# Fitting a nanobody to a hydrophobic patch with a charged rim

The site on this SUKH-4 family immunity protein from Streptomyces niveus poses a mixed chemical problem. Its helices display aromatic and aliphatic side chains, bordered by arginines in one place and carboxylates in another. A binder has to cover the oily surface while leaving those charges access to partners or to water. All structures and outcomes here are model predictions rather than experimental results.

Target sequence: MRSRWDRDIESFVFCLAEFRKLRDAKTEDSDNETLIHSFRTAVSAFDPTPLADEDSDWNLMLDEIIDGLW

Starting nanobody: QVQLQESGGGLVQAGGSLRLSCAASGNISSTNLMGWYRQAPGKEREFVAAIFRGGSTYYADSVKGRFTISRDNAKNTVYLQMNSLKPEDTAVYYCASGLGDYWGQGTQVTVSS

Computed backbone of the complex, before any changes:
């Protein structure tokens, strides 16, 4: 059985890769809700823990993309 | 566009400590997630530690318990406190942000036995 620390770093690396895909797909014409849904779906299928808390740092970064900060 | 400036590297004896700093300027949103990576000669660059603006941290197994990442959001600066240093920690340490798009020039850390 893998330790929690091993799972945490795997989830971090996965979330980072998926977040980069989302950022790279975002344009002034993109459908941000669809992009965010795709991100949430992929991450949650791999490990739901990073997104479970509405106030998690990953969710806060998603809010920044919605607000146009990225 | 983000500019990253590392400092704090040097030569230290095994068991010693160093504190690295990384000051970031430019697009502040790209610095929400910041991290440290290192590269020893002949090896691939490896993840060391990362920190979010909100304070969540992640560490590579090889440094857990010995290194602490922290940040001062008002200064947009990230720190890496390195304790109980070992010769295998010898590397050039790089600060990164922007999901890996922006890197500093690197600072050399050398741990002698």

Numbering runs sequentially along each chain, without an antibody scheme. At the start, the nanobody's CDR1 lies by target Leu69 and Trp70, CDR2 meets the acidic Asp57 and Glu64, and CDR3 faces Arg20 and Arg23. Several binder side chains surround target Phe12. Each mutant is compared with its parent, the best design so far.

## CDR1 and CDR3 around target Trp70

Gly98→Asp, in CDR3, reduces predicted binding. The backbone hydrogen bond to target Arg23 survives, but the carboxylate gains no salt bridge. Elsewhere, binder Phe52 leaves target Phe12 and binder Arg53 loses its salt bridge to target Glu64, suggesting a shifted fit.

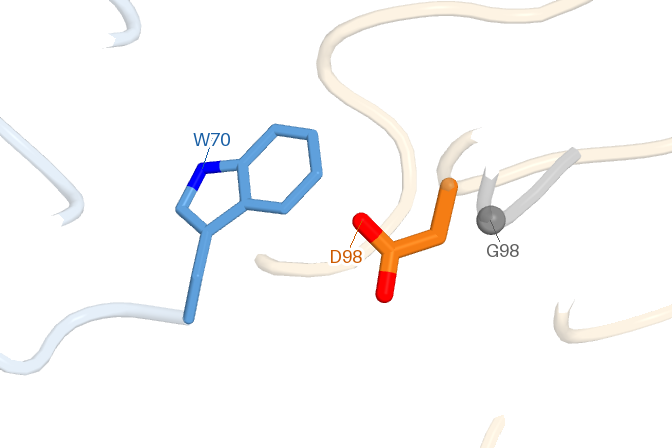
Gly98→Asp near target Trp70, with the old side chain gray, the new one orange and the target blue. The close-ups each come from a single predicted structure, whose polar contacts are dashed; only those that persist from model to model count as bonds in the text.

With Ser29→Ile in CDR1, predicted binding is essentially unchanged. A hydrogen bond to the backbone of target Leu69 gives way to nonpolar contact with Leu69 and Trp70. The trade appears even, and the parent keeps serine.

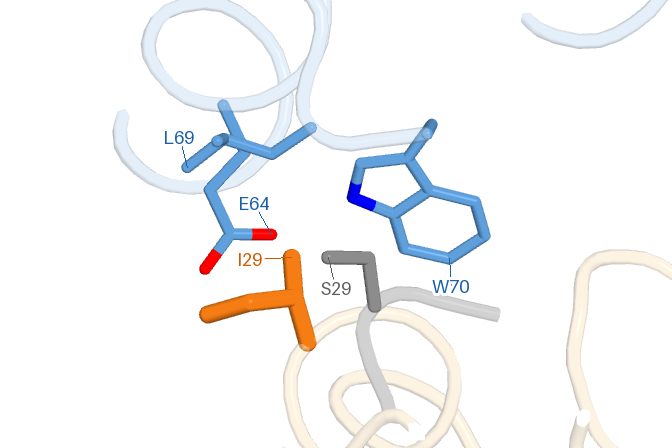
Ser29→Ile beside target Glu64, Leu69 and Trp70.

The mutant combining Asn32→Ala in CDR1 with Gly98→Asp and Gly100→Tyr in CDR3 shows improved predicted binding. Ala32 gives up a hydrogen bond to target Glu64 but still rests on Met61 and Trp70. Asp98 touches target Leu16 and moves its backbone hydrogen bond from Arg23 to Arg20, while binder Leu99 does the reverse. Tyr100 lies against target Arg23 and Trp70, where glycine only grazed Arg20. The added aromatic surface plausibly helps, though no swap can be credited alone. All three pass into the new parent.

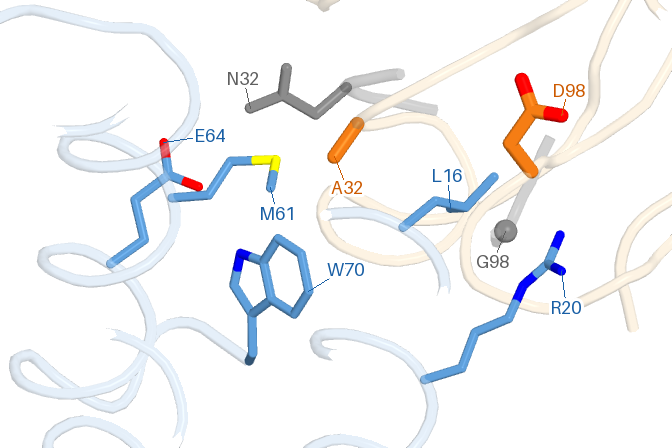
Asn32→Ala and Gly98→Asp among target Leu16, Arg20, Met61, Glu64 and Trp70.

Thr31→Leu leaves predicted binding about the same and is not kept. Neither side chain at this CDR1 position makes lasting contact with the target, so the extra hydrocarbon probably has nothing to cover.

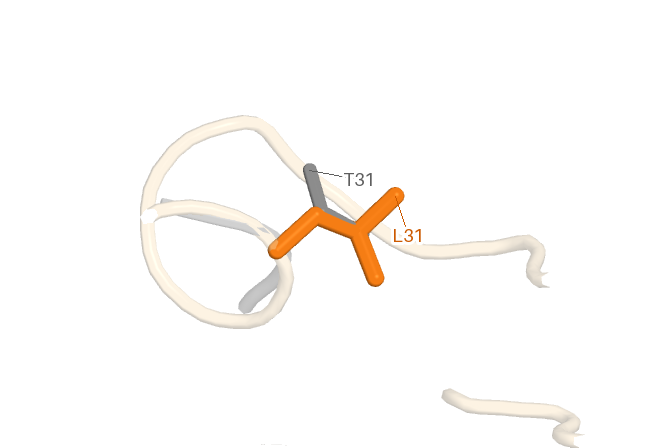
Thr31→Leu, with no target residue near enough to draw.

## The CDR2 turn and position 100 of CDR3

Ser56→Asn and Tyr58→Gly in CDR2, together with Tyr100→Leu, greatly reduce predicted binding. In the parent, Ser56 hydrogen-bonds to target Asp57, and the tyrosines cover target Phe12, Arg23 and Trp70. The mutant cannot be placed reliably, so its contacts are unknown. Removing two aromatic rings is a plausible cause, but the swaps cannot be separated.

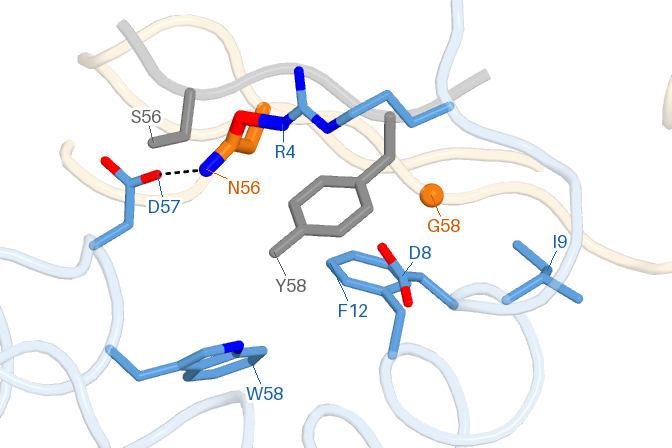
Ser56→Asn and Tyr58→Gly with target Arg4, Asp8, Ile9, Phe12, Asp57 and Trp58.

When CDR2 takes Arg53→His, Gly54→Ala and Ser56→Asn, predicted binding is sharply reduced. The salt bridge from position 53 to target Glu64 disappears, as do the backbone hydrogen bonds from positions 54 and 56 to target Asp57. Asn56 retains a side-chain bond, but the turn seems to hold the acidic rim more loosely.

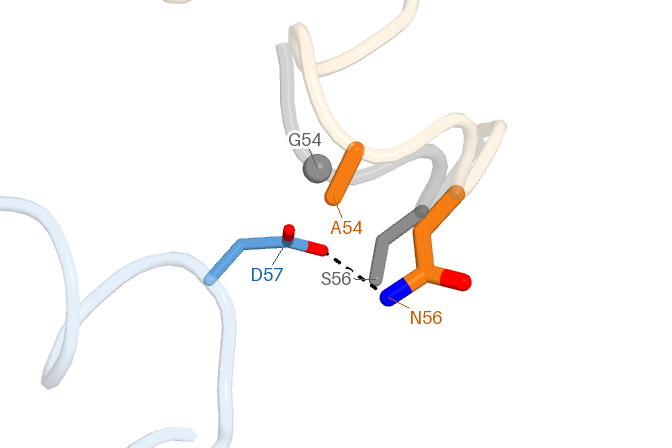
Ser56→Asn and Gly54→Ala beside target Asp57.

In CDR3, Tyr100→His reduces predicted binding. Histidine still touches target Trp70 but no longer lies against Arg23. Its smaller, more polar ring may bury less surface, and tyrosine stays.

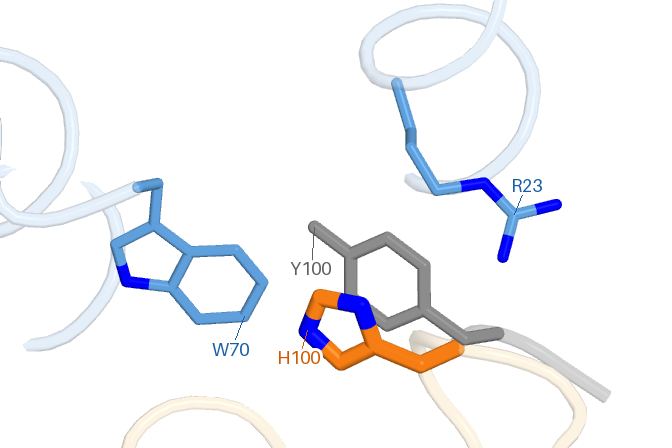
Tyr100→His with target Arg23 and Trp70.

Ser56→Asp makes no appreciable difference to predicted binding. It brings a negative charge close to target Asp57, yet keeps the backbone hydrogen bond and also bonds to that residue's main chain. Binder Gly55 takes over the bond formerly made by Gly54. These contacts may offset the repulsion, and the parent stands.

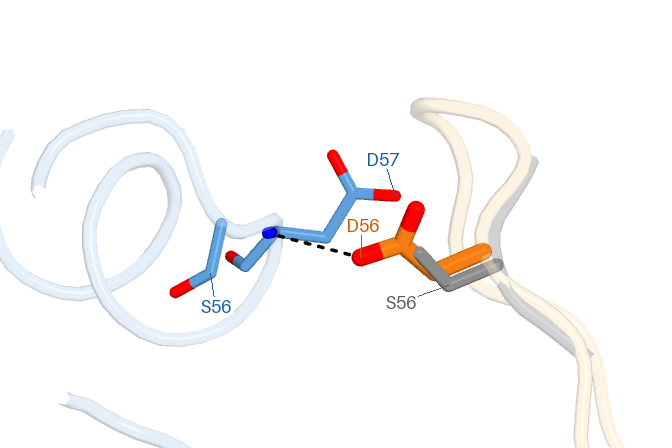
Binder Ser56→Asp beside the target's own Ser56 and Asp57.

With Ser56→Asn alone, predicted binding is reduced. The amide hydrogen-bonds to target Asp57, but the backbone bonds from binder positions 54 and 56 are lost. Since serine and aspartate both preserve backbone bonding, the geometry of this turn seems to matter more than the charge at position 56.

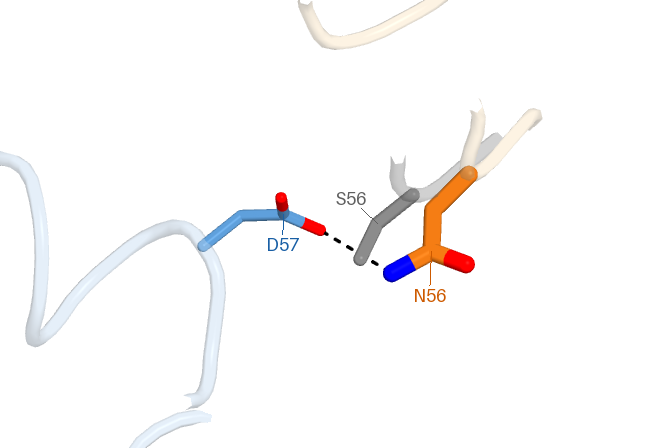
Ser56→Asn beside target Asp57.

Tyr100→Trp improves predicted binding and becomes part of the parent. The indole settles on target Leu16, whereas tyrosine lay against Arg23 and Trp70. The loop adjusts around it: binder Asp98 gains a salt bridge with target Arg23, and binder Leu99 regains target Leu16. The order of histidine, tyrosine and tryptophan suggests that a larger aromatic surface helps, perhaps partly by repositioning its neighbours.

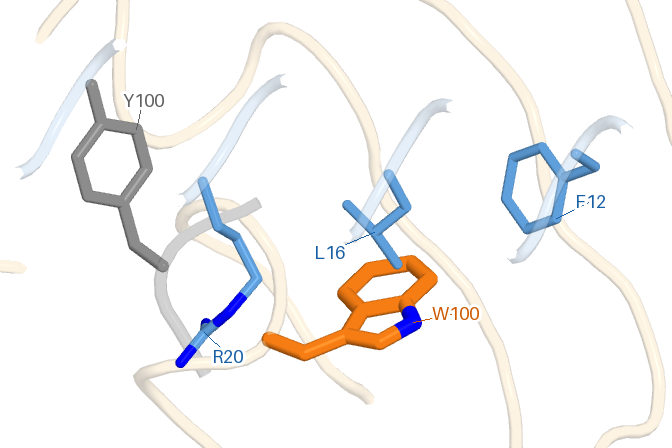
Tyr100→Trp with target Phe12, Leu16 and Arg20, the old binder overlaid on the new pose.

## The hydrophobic centre

Leu33→Lys, in CDR1, severely reduces predicted binding. Leucine sits against the ring of target Phe12, while the mutant has no trustworthy placement. A likely explanation is the cost of stripping water from a charged amine at a nonpolar surface.

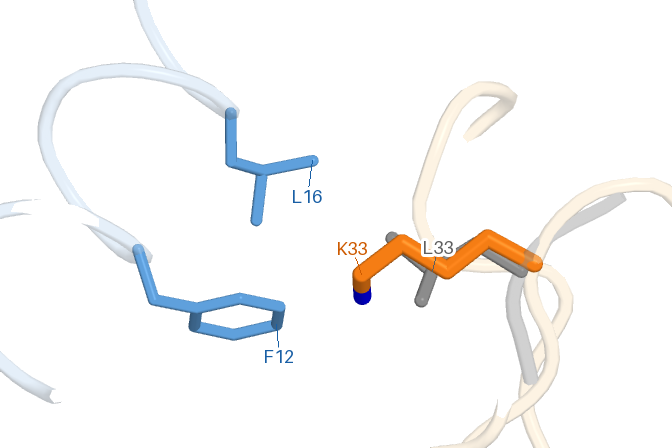
Leu33→Lys near target Phe12 and Leu16.

After the CDR3 swap Leu99→Gln, predicted binding is greatly reduced. Leucine nestles among target Leu16, Phe19, Arg20, Arg23 and Trp70. Glutamine keeps only the backbone hydrogen bond to Arg20. The two side chains are similar in size, so this pocket appears to need nonpolar character, which even arginine can complement through its hydrocarbon stem.

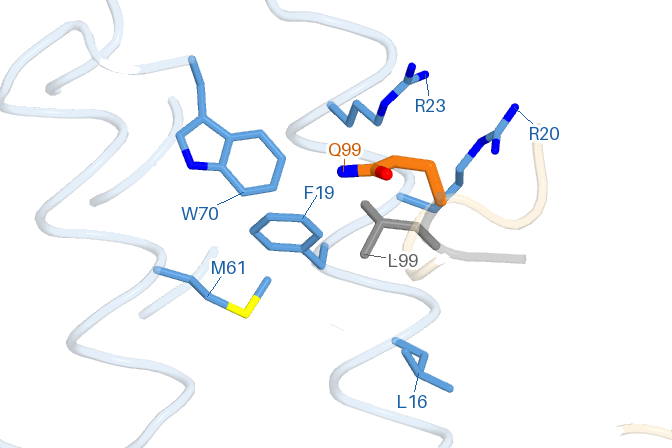
Leu99→Gln among target Leu16, Phe19, Arg20, Arg23, Met61 and Trp70.

## The charged rim and the flank of target Phe12

Gly54→Val and Gly55→Ala in CDR2, combined with Asp101→Arg in CDR3, reduce predicted binding. Val54 reaches target Leu60, but the turn loses its backbone bonds to Asp57. Position 101 exchanges salt bridges with target Arg20 and Arg23 for a pairing with Asp24, and now places positive charge beside Arg23. Either region could account for the loss.

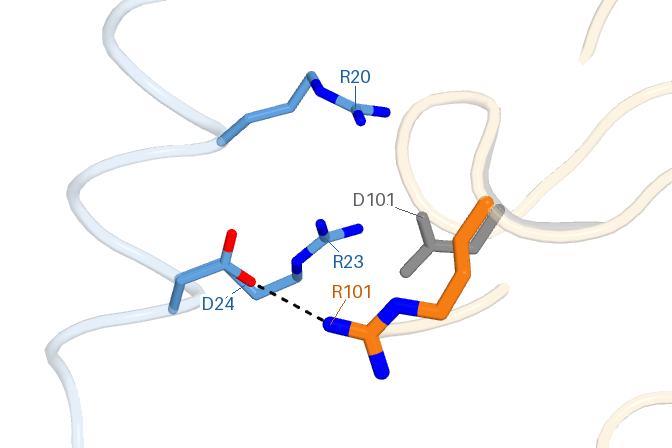
Asp101→Arg with target Arg20, Arg23 and Asp24.

A CDR1 mutant carrying Ser29→Phe, Ser30→Asp and Thr31→Arg has much reduced predicted binding. Phe29 extends serine's contact with target Trp70 to Glu64 and Leu69, but binder Ile28 loses its hold on those last two. The new charges find no steady partners on the target. The ring may displace its neighbour, though the contacts do not fully explain so large a drop.

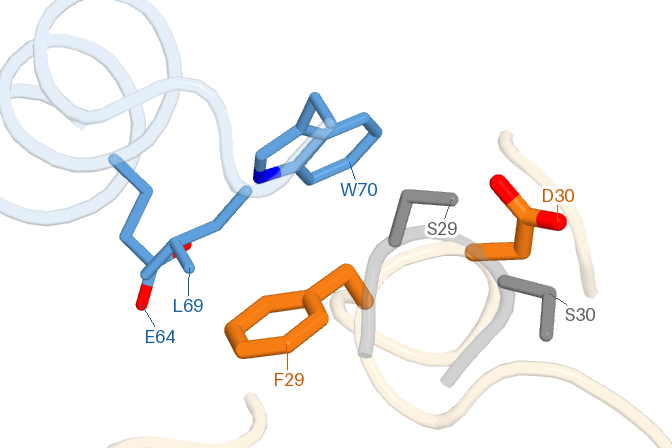
Ser29→Phe and Ser30→Asp near target Glu64, Leu69 and Trp70.

For Ala50→Val in CDR2, predicted binding is reduced. Both side chains touch target Phe12, but binder Asp98 loses its salt bridge with target Arg23. The branched valine may crowd a snug spot and nudge the rest of the interface.

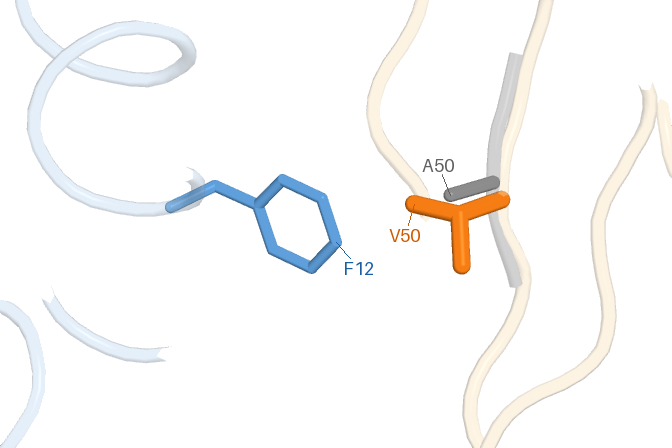
Ala50→Val against target Phe12.

Arg53→His by itself strongly reduces predicted binding. Shorter and mostly neutral, histidine loses the salt bridge to target Glu64 and makes no lasting contact in its place. Binder Ile28 also leaves target Glu64 and Leu69, and binder Ala32 leaves target Met61. The arginine therefore seems to steady this whole edge.

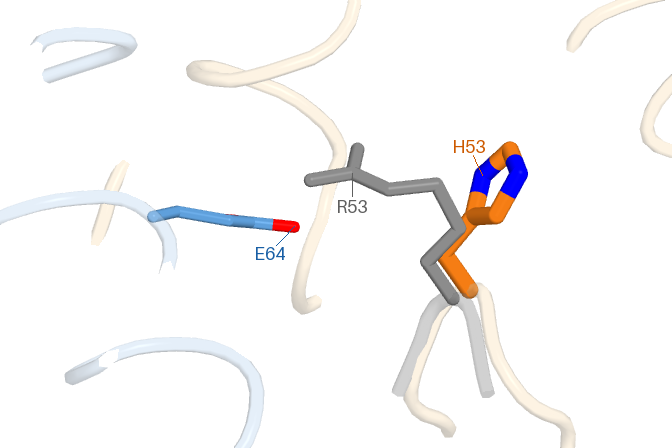
Arg53→His near target Glu64.

## The assembled interface

The best design carries Asn32→Ala, Gly98→Asp and Gly100→Trp. Its predicted binding is greatly improved over the start, although confidence in the modelled interface is only moderate.

Final nanobody: QVQLQESGGGLVQAGGSLRLSCAASGNISSTALMGWYRQAPGKEREFVAAIFRGGSTYYADSVKGRFTISRDNAKNTVYLQMNSLKPEDTAVYYCASDLWDYWGQGTQVTVSS

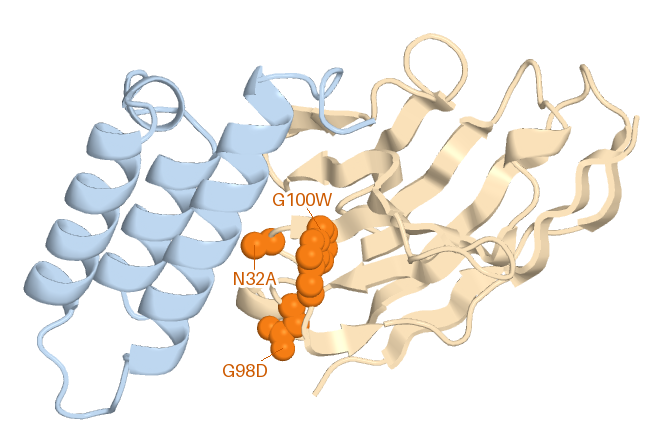
The final complex, with the target pale blue, the binder pale orange and side chains that differ from the start as orange spheres.

The predictions favor a nonpolar centre, with binder Leu33 against target Phe12, a small alanine at position 50, and Leu99 in the pocket between target Leu16, Phe19 and Trp70. Binder Phe47, Phe52 and Tyr58 complete the enclosure of Phe12, though none is tested alone. At position 100, a large aromatic ring does best.

At the rim, they favor complementary charges: binder Arg53 facing target Glu64 and, on less direct evidence, Asp98 and Asp101 facing the target's arginines. The CDR2 turn does best with its backbone bonded to target Asp57, which serine or aspartate at position 56 allows. Binder positions 29 and 31 each tolerate an aliphatic swap without gain. The changes to avoid are polar side chains at 33 or 99, extra bulk at 50, loss of the arginine at 53, and swaps that pull the turn's backbone away from the target.